A minibinder against methionine sulfoxide reductase MsrA

The target is peptide methionine sulfoxide reductase MsrA from a Chloroflexota bacterium. The site mixes helices and loops, with aromatic and aliphatic side chains lying beside charged groups and exposed backbone. A binder has to cover the nonpolar patches without leaving the polar groups cut off from both water and hydrogen-bond partners.

Target sequence: MNSAINKLATFAAGCFWGAEESYRTLKGVFSTRVGYMGGRINNPTDHDLHHGGFAEVVEVTYDPAQISYEQLLDVFWHSHNPTISNPGGLERSAIFFHDAEQKAAIEKSKGIVQANFQKAIATEIEPATQFHLADEHHQQYLYKHGLATCEVK

Starting binder, 67 residues: PPPRTKQEYEEELYRQLIELSKAKKAGASPEEIERLKRDFLALLREFEERIGPDSSFQLRYLYARLN

This is the structural model for those sequences.
């Protein structure tokens, strides 16, 4: 089992149901979980998660030998509109980096993809903080309700 | 009746994506698949016109991934 070499990537790209499905079936993605990140409350209640400045996120566990962080970023930039500014909003665009290499890759990719958008990219780029797992009924929501995307080659 | 909200559009559009996915898995006829695609795209266009073209990126991405 190669779980010891897997890495984490954390993306806020709107409603986490759709965001999760964008990553779940990619070759090299081991697993996905949906939850909340980026708020300022350490032990949030359910109310706090919805009102405390958290973002809905998908946490992607991936094998860097099969899929690169840059490939995950490509999915991020193309699976939602990153030019919508929504500061503090639950469904905002944000990337939570787990190390300096990820931060550098985000900034490079943002600079490249900006040419694809007429408006300035509004995505927040923040260090990852505590991930707050969402209720089980939110996990793989679209898949559990019968949507199954094809594996991307 | 009051205009359909963004959330009401999204719920129905996701329901139609799920319906399309299930029909493809079940081996539905090409005619049924085409009808489901037409219905989805027509509603998606209405969503974009009434709510805004910036609101549909995720739905369009998942639709492309389904096909």
């Amino acid at each position: 089992m190669n779980s010891a070499i897997n890495k984490l990537a954390t993306f806020a790209a709107g409603c986490f149901w759709g965001a999760e499905e964008s990553y779940r079936t990619l070759k090299g993605v081991f697993s996905t979980r949906v939850g909340y990140m980026g708020g300022r409350i350490n032990n949030p209640t359910d109310h706090d998660l919805h009102h405390g400045g958290f973002a809905e996120v998908v946490e992607v566990t991936y094998d860097p030998a099969q899929i690169s962080y840059e490939q995950l970023l490509d999915v991020f930039w193309h699976s939602h509109n990153p030019t919508i500014s929504n500061p503090g909003g639950l469904e905002r665009s944000a990337i939570f980096f787990h190390d300096a290499e990820q931060k550098a890759a985000i900034e490079k990719s943002k600079g490249i993809v900006q040419a694809n958008f007429q408006k300035a990219i509004a995505t927040e780029i923040e260090p990852a903080t505590q991930f707050h797992l969402a209720d089980e009924h939110h996990q793989q929501y679209l898949y559990k309700h019968g949507l199954a995307t094809c594996e991307v080659k | 009746p009051p205009p359909r909200t963004k959330q009401e559009y999204e719920e129905e559009l996701y329901r139609q994506l799920i319906e399309l996915s299930k029909a493809k898995k079940a081996g539905a006829s090409p005619e049924e698949i085409e009808r489901l695609k037409r219905d989805f795209l027509a509603l998606l266009r209405e969503f974009e016109e009434r709510i805004g073209p910036d609101s549909s990126f995720q739905l369009r991405y998942l639709y492309a991934r389904l096909n």

All statements about binding rest on predicted interfaces, so structures and outcomes alike are computed, not measured. Each variant is compared with the parent sequence, the best design so far. Target residues are labelled as such, and all others belong to the binder.

The first variant is L17→G + F57→L + Y61→Q + L62→Y. In helix 1, L17 touches target L147. In helix 3, F57 lies against target H80 and N81, Y61 against target S22, V75 and S79, and L62 against target E21. Predicted affinity is far lower, and no reliable binding pose emerges. Losing two rings and placing glycine in a helix could both contribute.

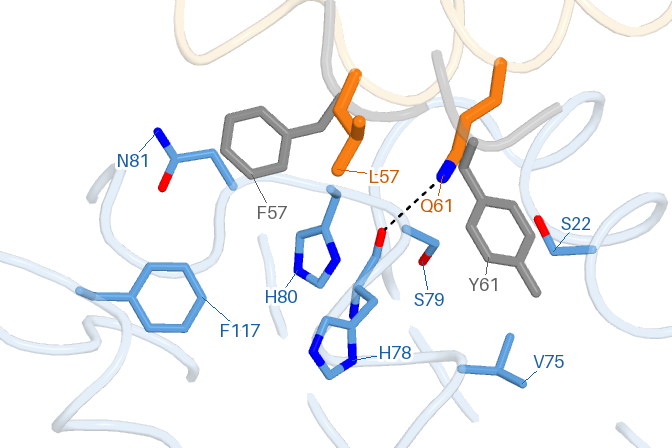
F57→L and Y61→Q near target S22, V75, S79, H80 and N81, with old side chains gray, new ones orange and target residues blue. Each close-up shows one of several predicted models, with close polar atoms joined by dashes; some don't hold up in repeat predictions, and the text doesn't count them.

S21→F + K22→I + F57→N + Y61→H alters the same rings and two helix 1 residues. S21 hydrogen-bonds to the backbone of target G146 and A148, while K22 grazes target H145 and G146. This variant scores far below the parent sequence and cannot be placed with confidence. Replacing the large rings is again a suspect, though neither change is isolated.

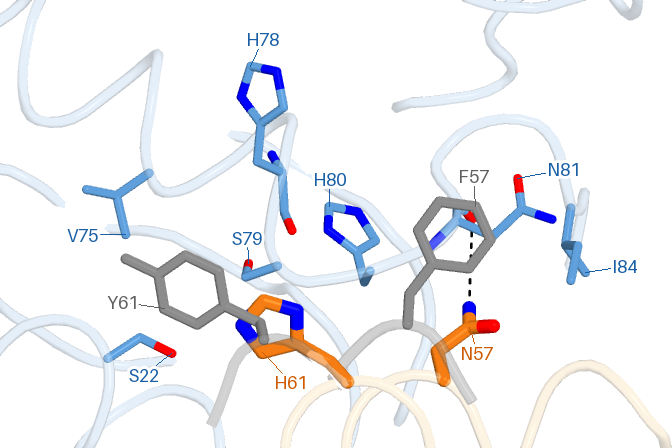
Y61→H and F57→N near target S22, V75, S79, H80 and N81.

Y14→F removes the hydroxyl from a helix 1 ring resting on target L142. The design is predicted to bind more tightly and becomes the parent sequence. F14 also reaches target C15, W17 and G18, probably because a ring without a polar tip is easier to bury. Nearby, E11 meets target W17 and K6 forms a salt bridge with target E91, although E10 now sits near that same negative charge.

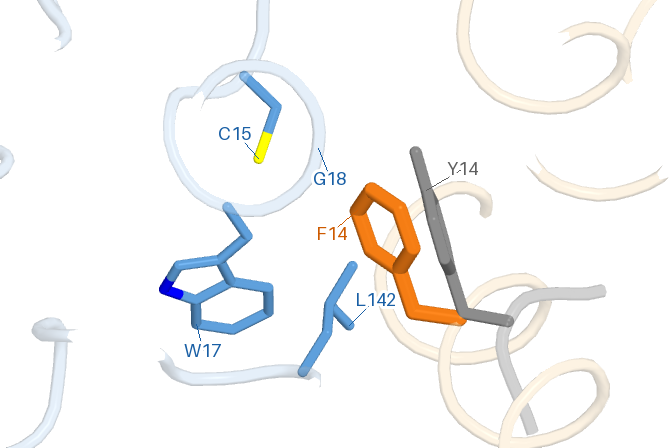
Y14→F among target C15, W17, G18 and L142.

E11→I + L62→D changes the residue on target W17 and the leucine now touching target G18 and E21. The pair is expected to hurt greatly, and the pose becomes uncertain. Aspartate beside target E21 would plausibly be repelled, but E11→I may share the cost.

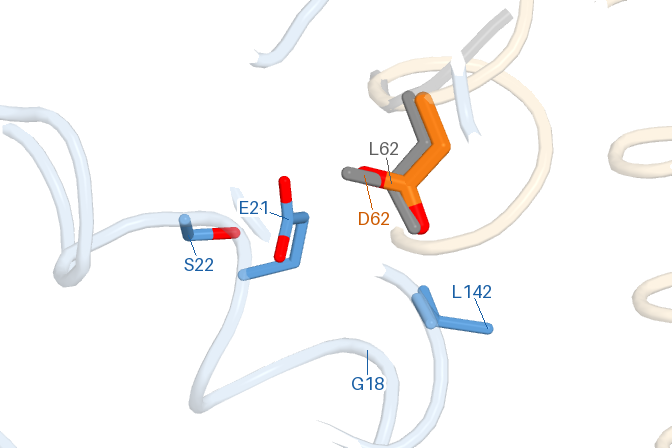
L62→D near target G18, E21, S22 and L142.

I18→A shortens a helix 1 side chain lying against target H145 and G146. Predicted affinity is lower. Alanine touches target G146 and L147 but loses target H145, suggesting that this position needs more nonpolar bulk than a methyl group.

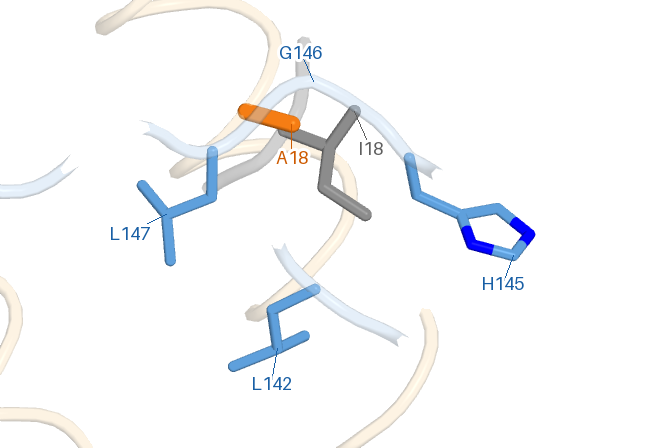
I18→A beside target H145, G146 and L147.

I18→V + K25→Q trims that isoleucine by one carbon and replaces a helix 1 lysine with no stable target contact. The variant scores above the parent sequence, and both changes are kept. V18 retains target H145 and G146. Q25 touches target A148 and hydrogen-bonds to the backbone of target G146, while S21 loses its bond there and R65 leaves target T149. The new amide contact may explain the gain, but valine could also contribute.

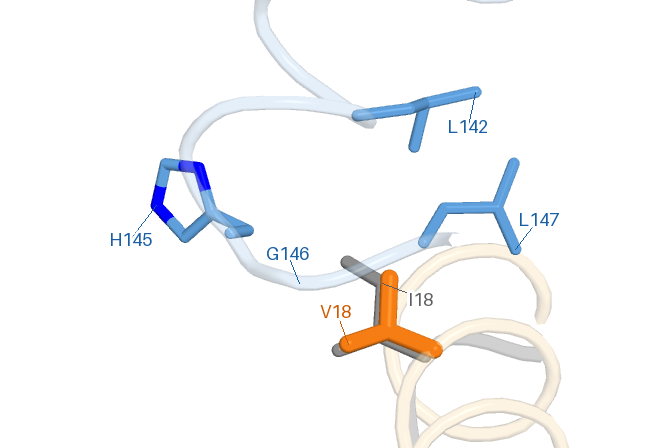
I18→V beside target H145, G146 and L147.

F14→L + L62→I replaces the ring among target C15, W17, G18 and L142, and the leucine on target G18 and E21. Binding is predicted to be much weaker, with no dependable pose. Leucine may fill the ring's space poorly, although this pair alone cannot assign the loss.

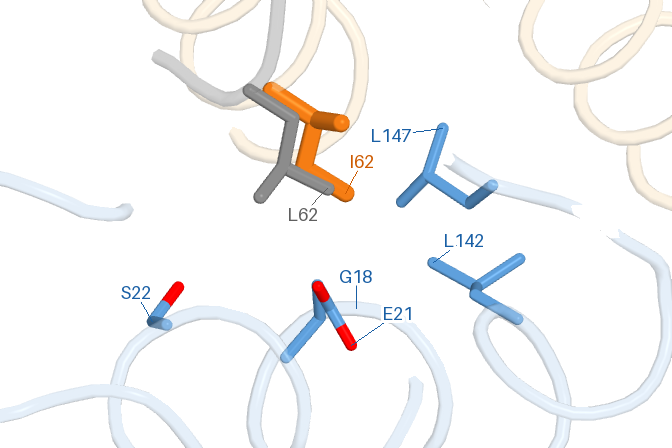
L62→I near target G18, E21, S22 and L147.

Next comes E10→D + V18→A + S21→A + L62→V. E10 is near target E91, V18 touches target H145 and G146, S21 meets target L147 and the backbone of target A148, and L62 contacts target G18 and E21. The set is predicted to be very harmful, leaving no trustworthy pose. The known cost of alanine at 18 may be compounded by losing the serine hydroxyl.

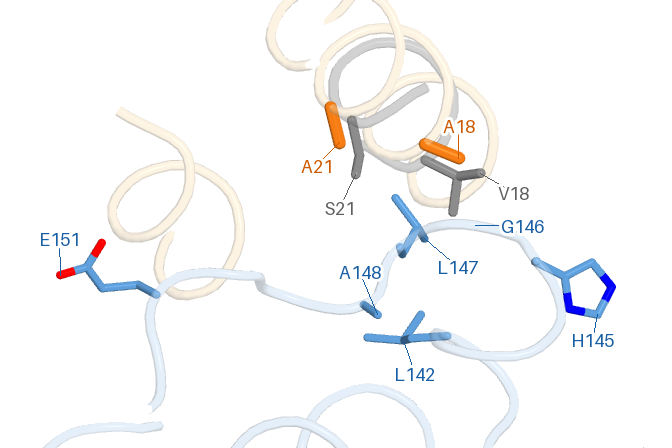
V18→A and S21→A along target H145, G146, L147 and A148.

In Q58→T + N67→E, the helix 3 glutamine starts out hydrogen-bonded to the backbone of target A13 and C15, while terminal N67 has no regular partner. Predicted affinity is far lower. T58 still touches target G18 but bonds to the backbone of target S79 instead. E67 brushes target C150, and R65 trades the backbone of target E21 for that of target C150. Threonine is probably too short to reach glutamine's partners.

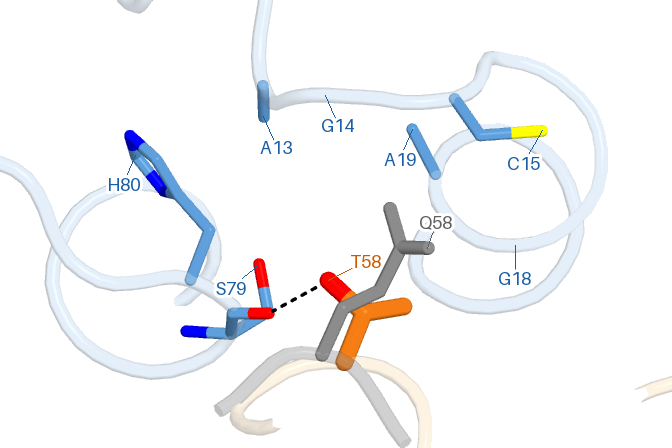
Q58→T near target A13, C15, G18 and S79.

R4→T + F57→W changes a loop residue without lasting contacts and enlarges the ring on target H80 and N81. The pair is expected to help and is carried forward. T4 has no stable contact either, while W57 keeps both partners and adds target F117. The broader aromatic surface is the likely benefit, even though D54 loses its salt bridge to target K119.

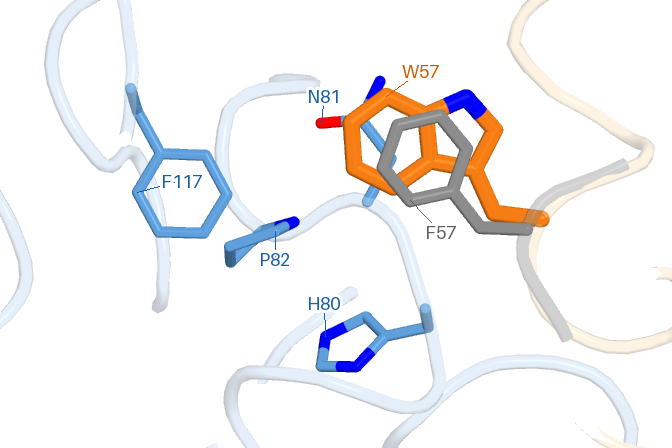
F57→W beside target H80, N81, P82 and F117.

E10→P + L62→F replaces the glutamate near target E91 and the leucine against target G18 and E21. It scores far below the parent sequence, without a credible pose. Proline may disrupt helix 1, and phenylalanine may crowd the target helix.

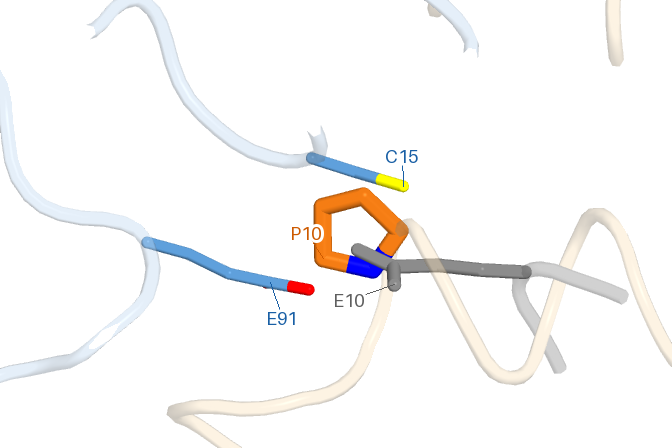
E10→P near target C15 and E91.

E10→Q + S21→G + Q25→L + R65→L neutralizes the charge near target E91 and removes three hydrogen-bonding side chains. S21 and Q25 bond to the backbone of target A148 and G146, respectively. R65, in helix 3, bonds to target T25 and the backbone of target E21 and S22. The variant is predicted to bind more weakly. Q10 gains a hydrogen bond to target E91, but G21, L25 and L65 only skim the surface. The lost bonds seem to outweigh that gain and new contacts from K22 and L66.

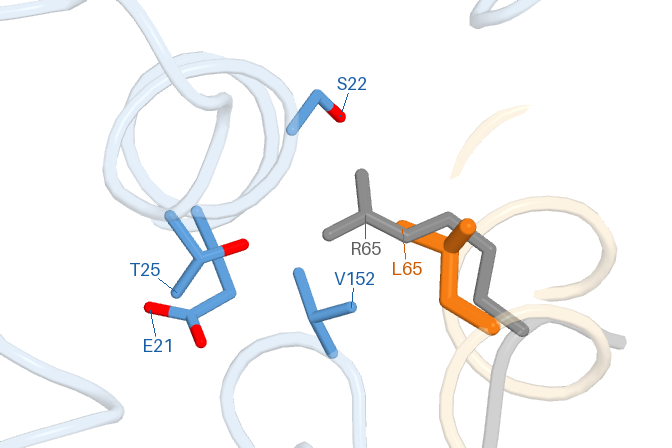
R65→L near target E21, S22, T25 and V152.

K24→L + R50→K alters residues in helices 1 and 2 that lack persistent target contacts. The pair is predicted to be harmless but offers no gain, so it is not kept. R65 loses some contact with target S22, and neither new residue engages the target, which probably explains the even result.

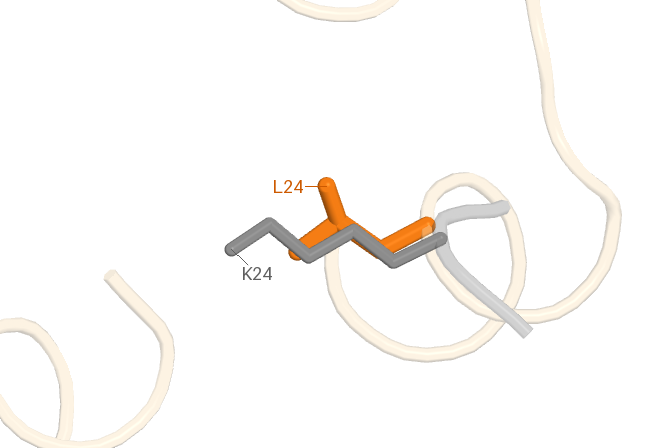
K24→L, with no target residue close enough to draw.

K24→L + L62→I combines that same substitution with a reshaped side chain on target G18 and E21. Predicted affinity is about unchanged, and the parent sequence stays. I62 touches target G18 and L147. Among other shifts, D54 regains target K119 and R65 leaves target S22. Isoleucine thus appears tolerated, pointing to F14→L as the cause of the loss in F14→L + L62→I.

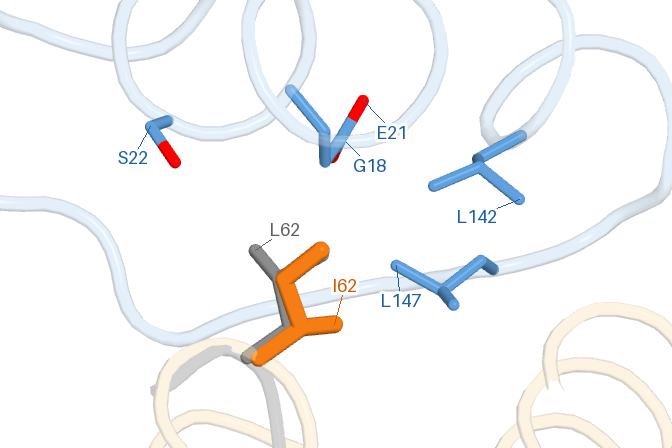
L62→I beside target G18, E21, S22 and L147.

V18→I + D54→F changes the valine on target H145, G146 and L147, and a loop aspartate that hydrogen-bonds to target N81 and touches target I84. The combination is expected to hurt. I18 keeps the same partners, while F54 lies against target I84, E91 and R92 without the hydrogen bond. A ring probably suits these largely charged surroundings less well.

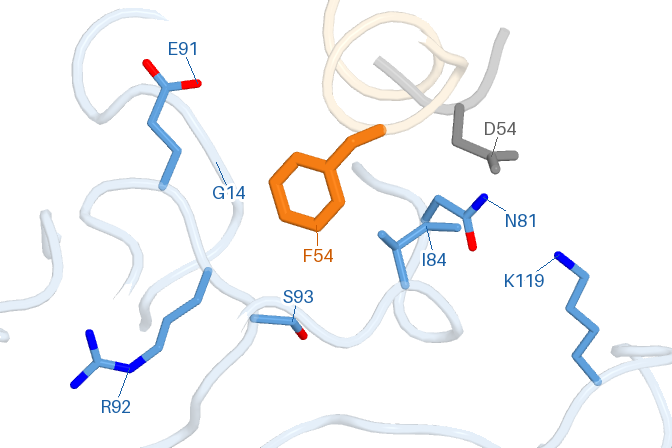
D54→F near target N81, I84, E91, R92 and K119.

Q25→K + R65→E replaces the amide bonded to target G146 and the arginine bonded to target E21, S22 and T25. It scores below the parent sequence. K25 finds no stable partner, while E65 forms a salt bridge with target K153 and D54 regains one with target K119. These charge pairs apparently do not repay the lost hydrogen bonds.

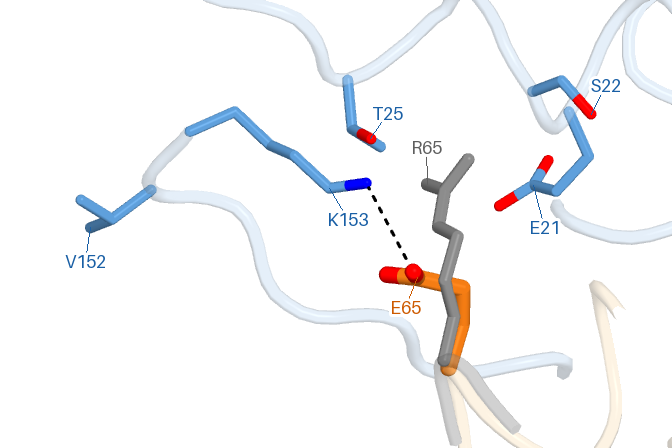
R65→E near target E21, S22, T25 and K153.

In G52→S + L62→I + L66→V + N67→Q, only L62 begins with consistent contacts, to target G18 and E21. G52 and N67 are in loops, and L66 is in helix 3. Predicted affinity is higher, and all four changes are kept. I62 touches target G18, V66 grazes target L147, A148 and T149, and S52 and Q67 have no firm contacts. R65 moves from target S22 to target T149 and a backbone-to-backbone bond with target C150, while D54 recovers target K119. These shifts may help, but the contacts do not single out a responsible change.

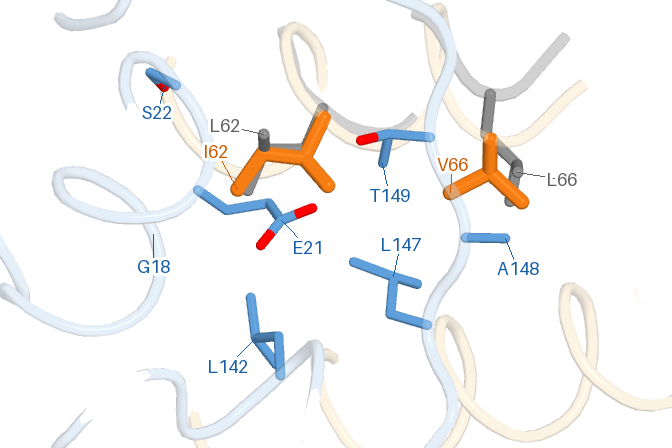
L62→I and L66→V near target G18, E21, L147, A148 and T149.

The best design carries R4→T + Y14→F + I18→V + K25→Q + G52→S + F57→W + L62→I + L66→V + N67→Q. It is predicted to bind far more tightly than the start, with a confidently modelled interface.

Final sequence: PPPTTKQEYEEELFRQLVELSKAKQAGASPEEIERLKRDFLALLREFEERISPDSSWQLRYIYARVQ

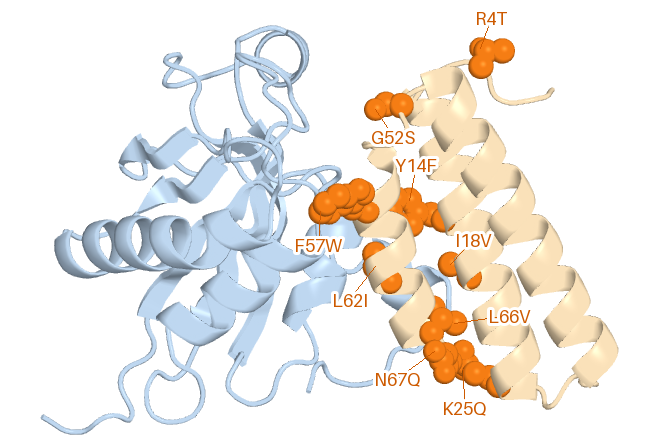
The final complex, with the target pale blue, the binder pale orange and side chains that differ from the start as orange spheres.

On helix 1, the predictions favor phenylalanine at 14 against target C15, W17, G18 and L142, and a branched nonpolar residue at 18 against target H145. Only these positions have evidence from single changes. Combined changes support serine at 21 and glutamine at 25, bonding to the backbone of target A148 and G146.

In and near helix 3, the predictions favor aspartate at 54 near target K119, tryptophan at 57 reaching target F117, and glutamine at 58 for the backbone of target A13 and C15. They also favor keeping tyrosine at 61, leucine or isoleucine at 62, and arginine at 65. They argue against shrinking the interface rings, removing side chains that bond to target backbone, placing an acid or a ring at 62, and putting proline or glycine into helix 1.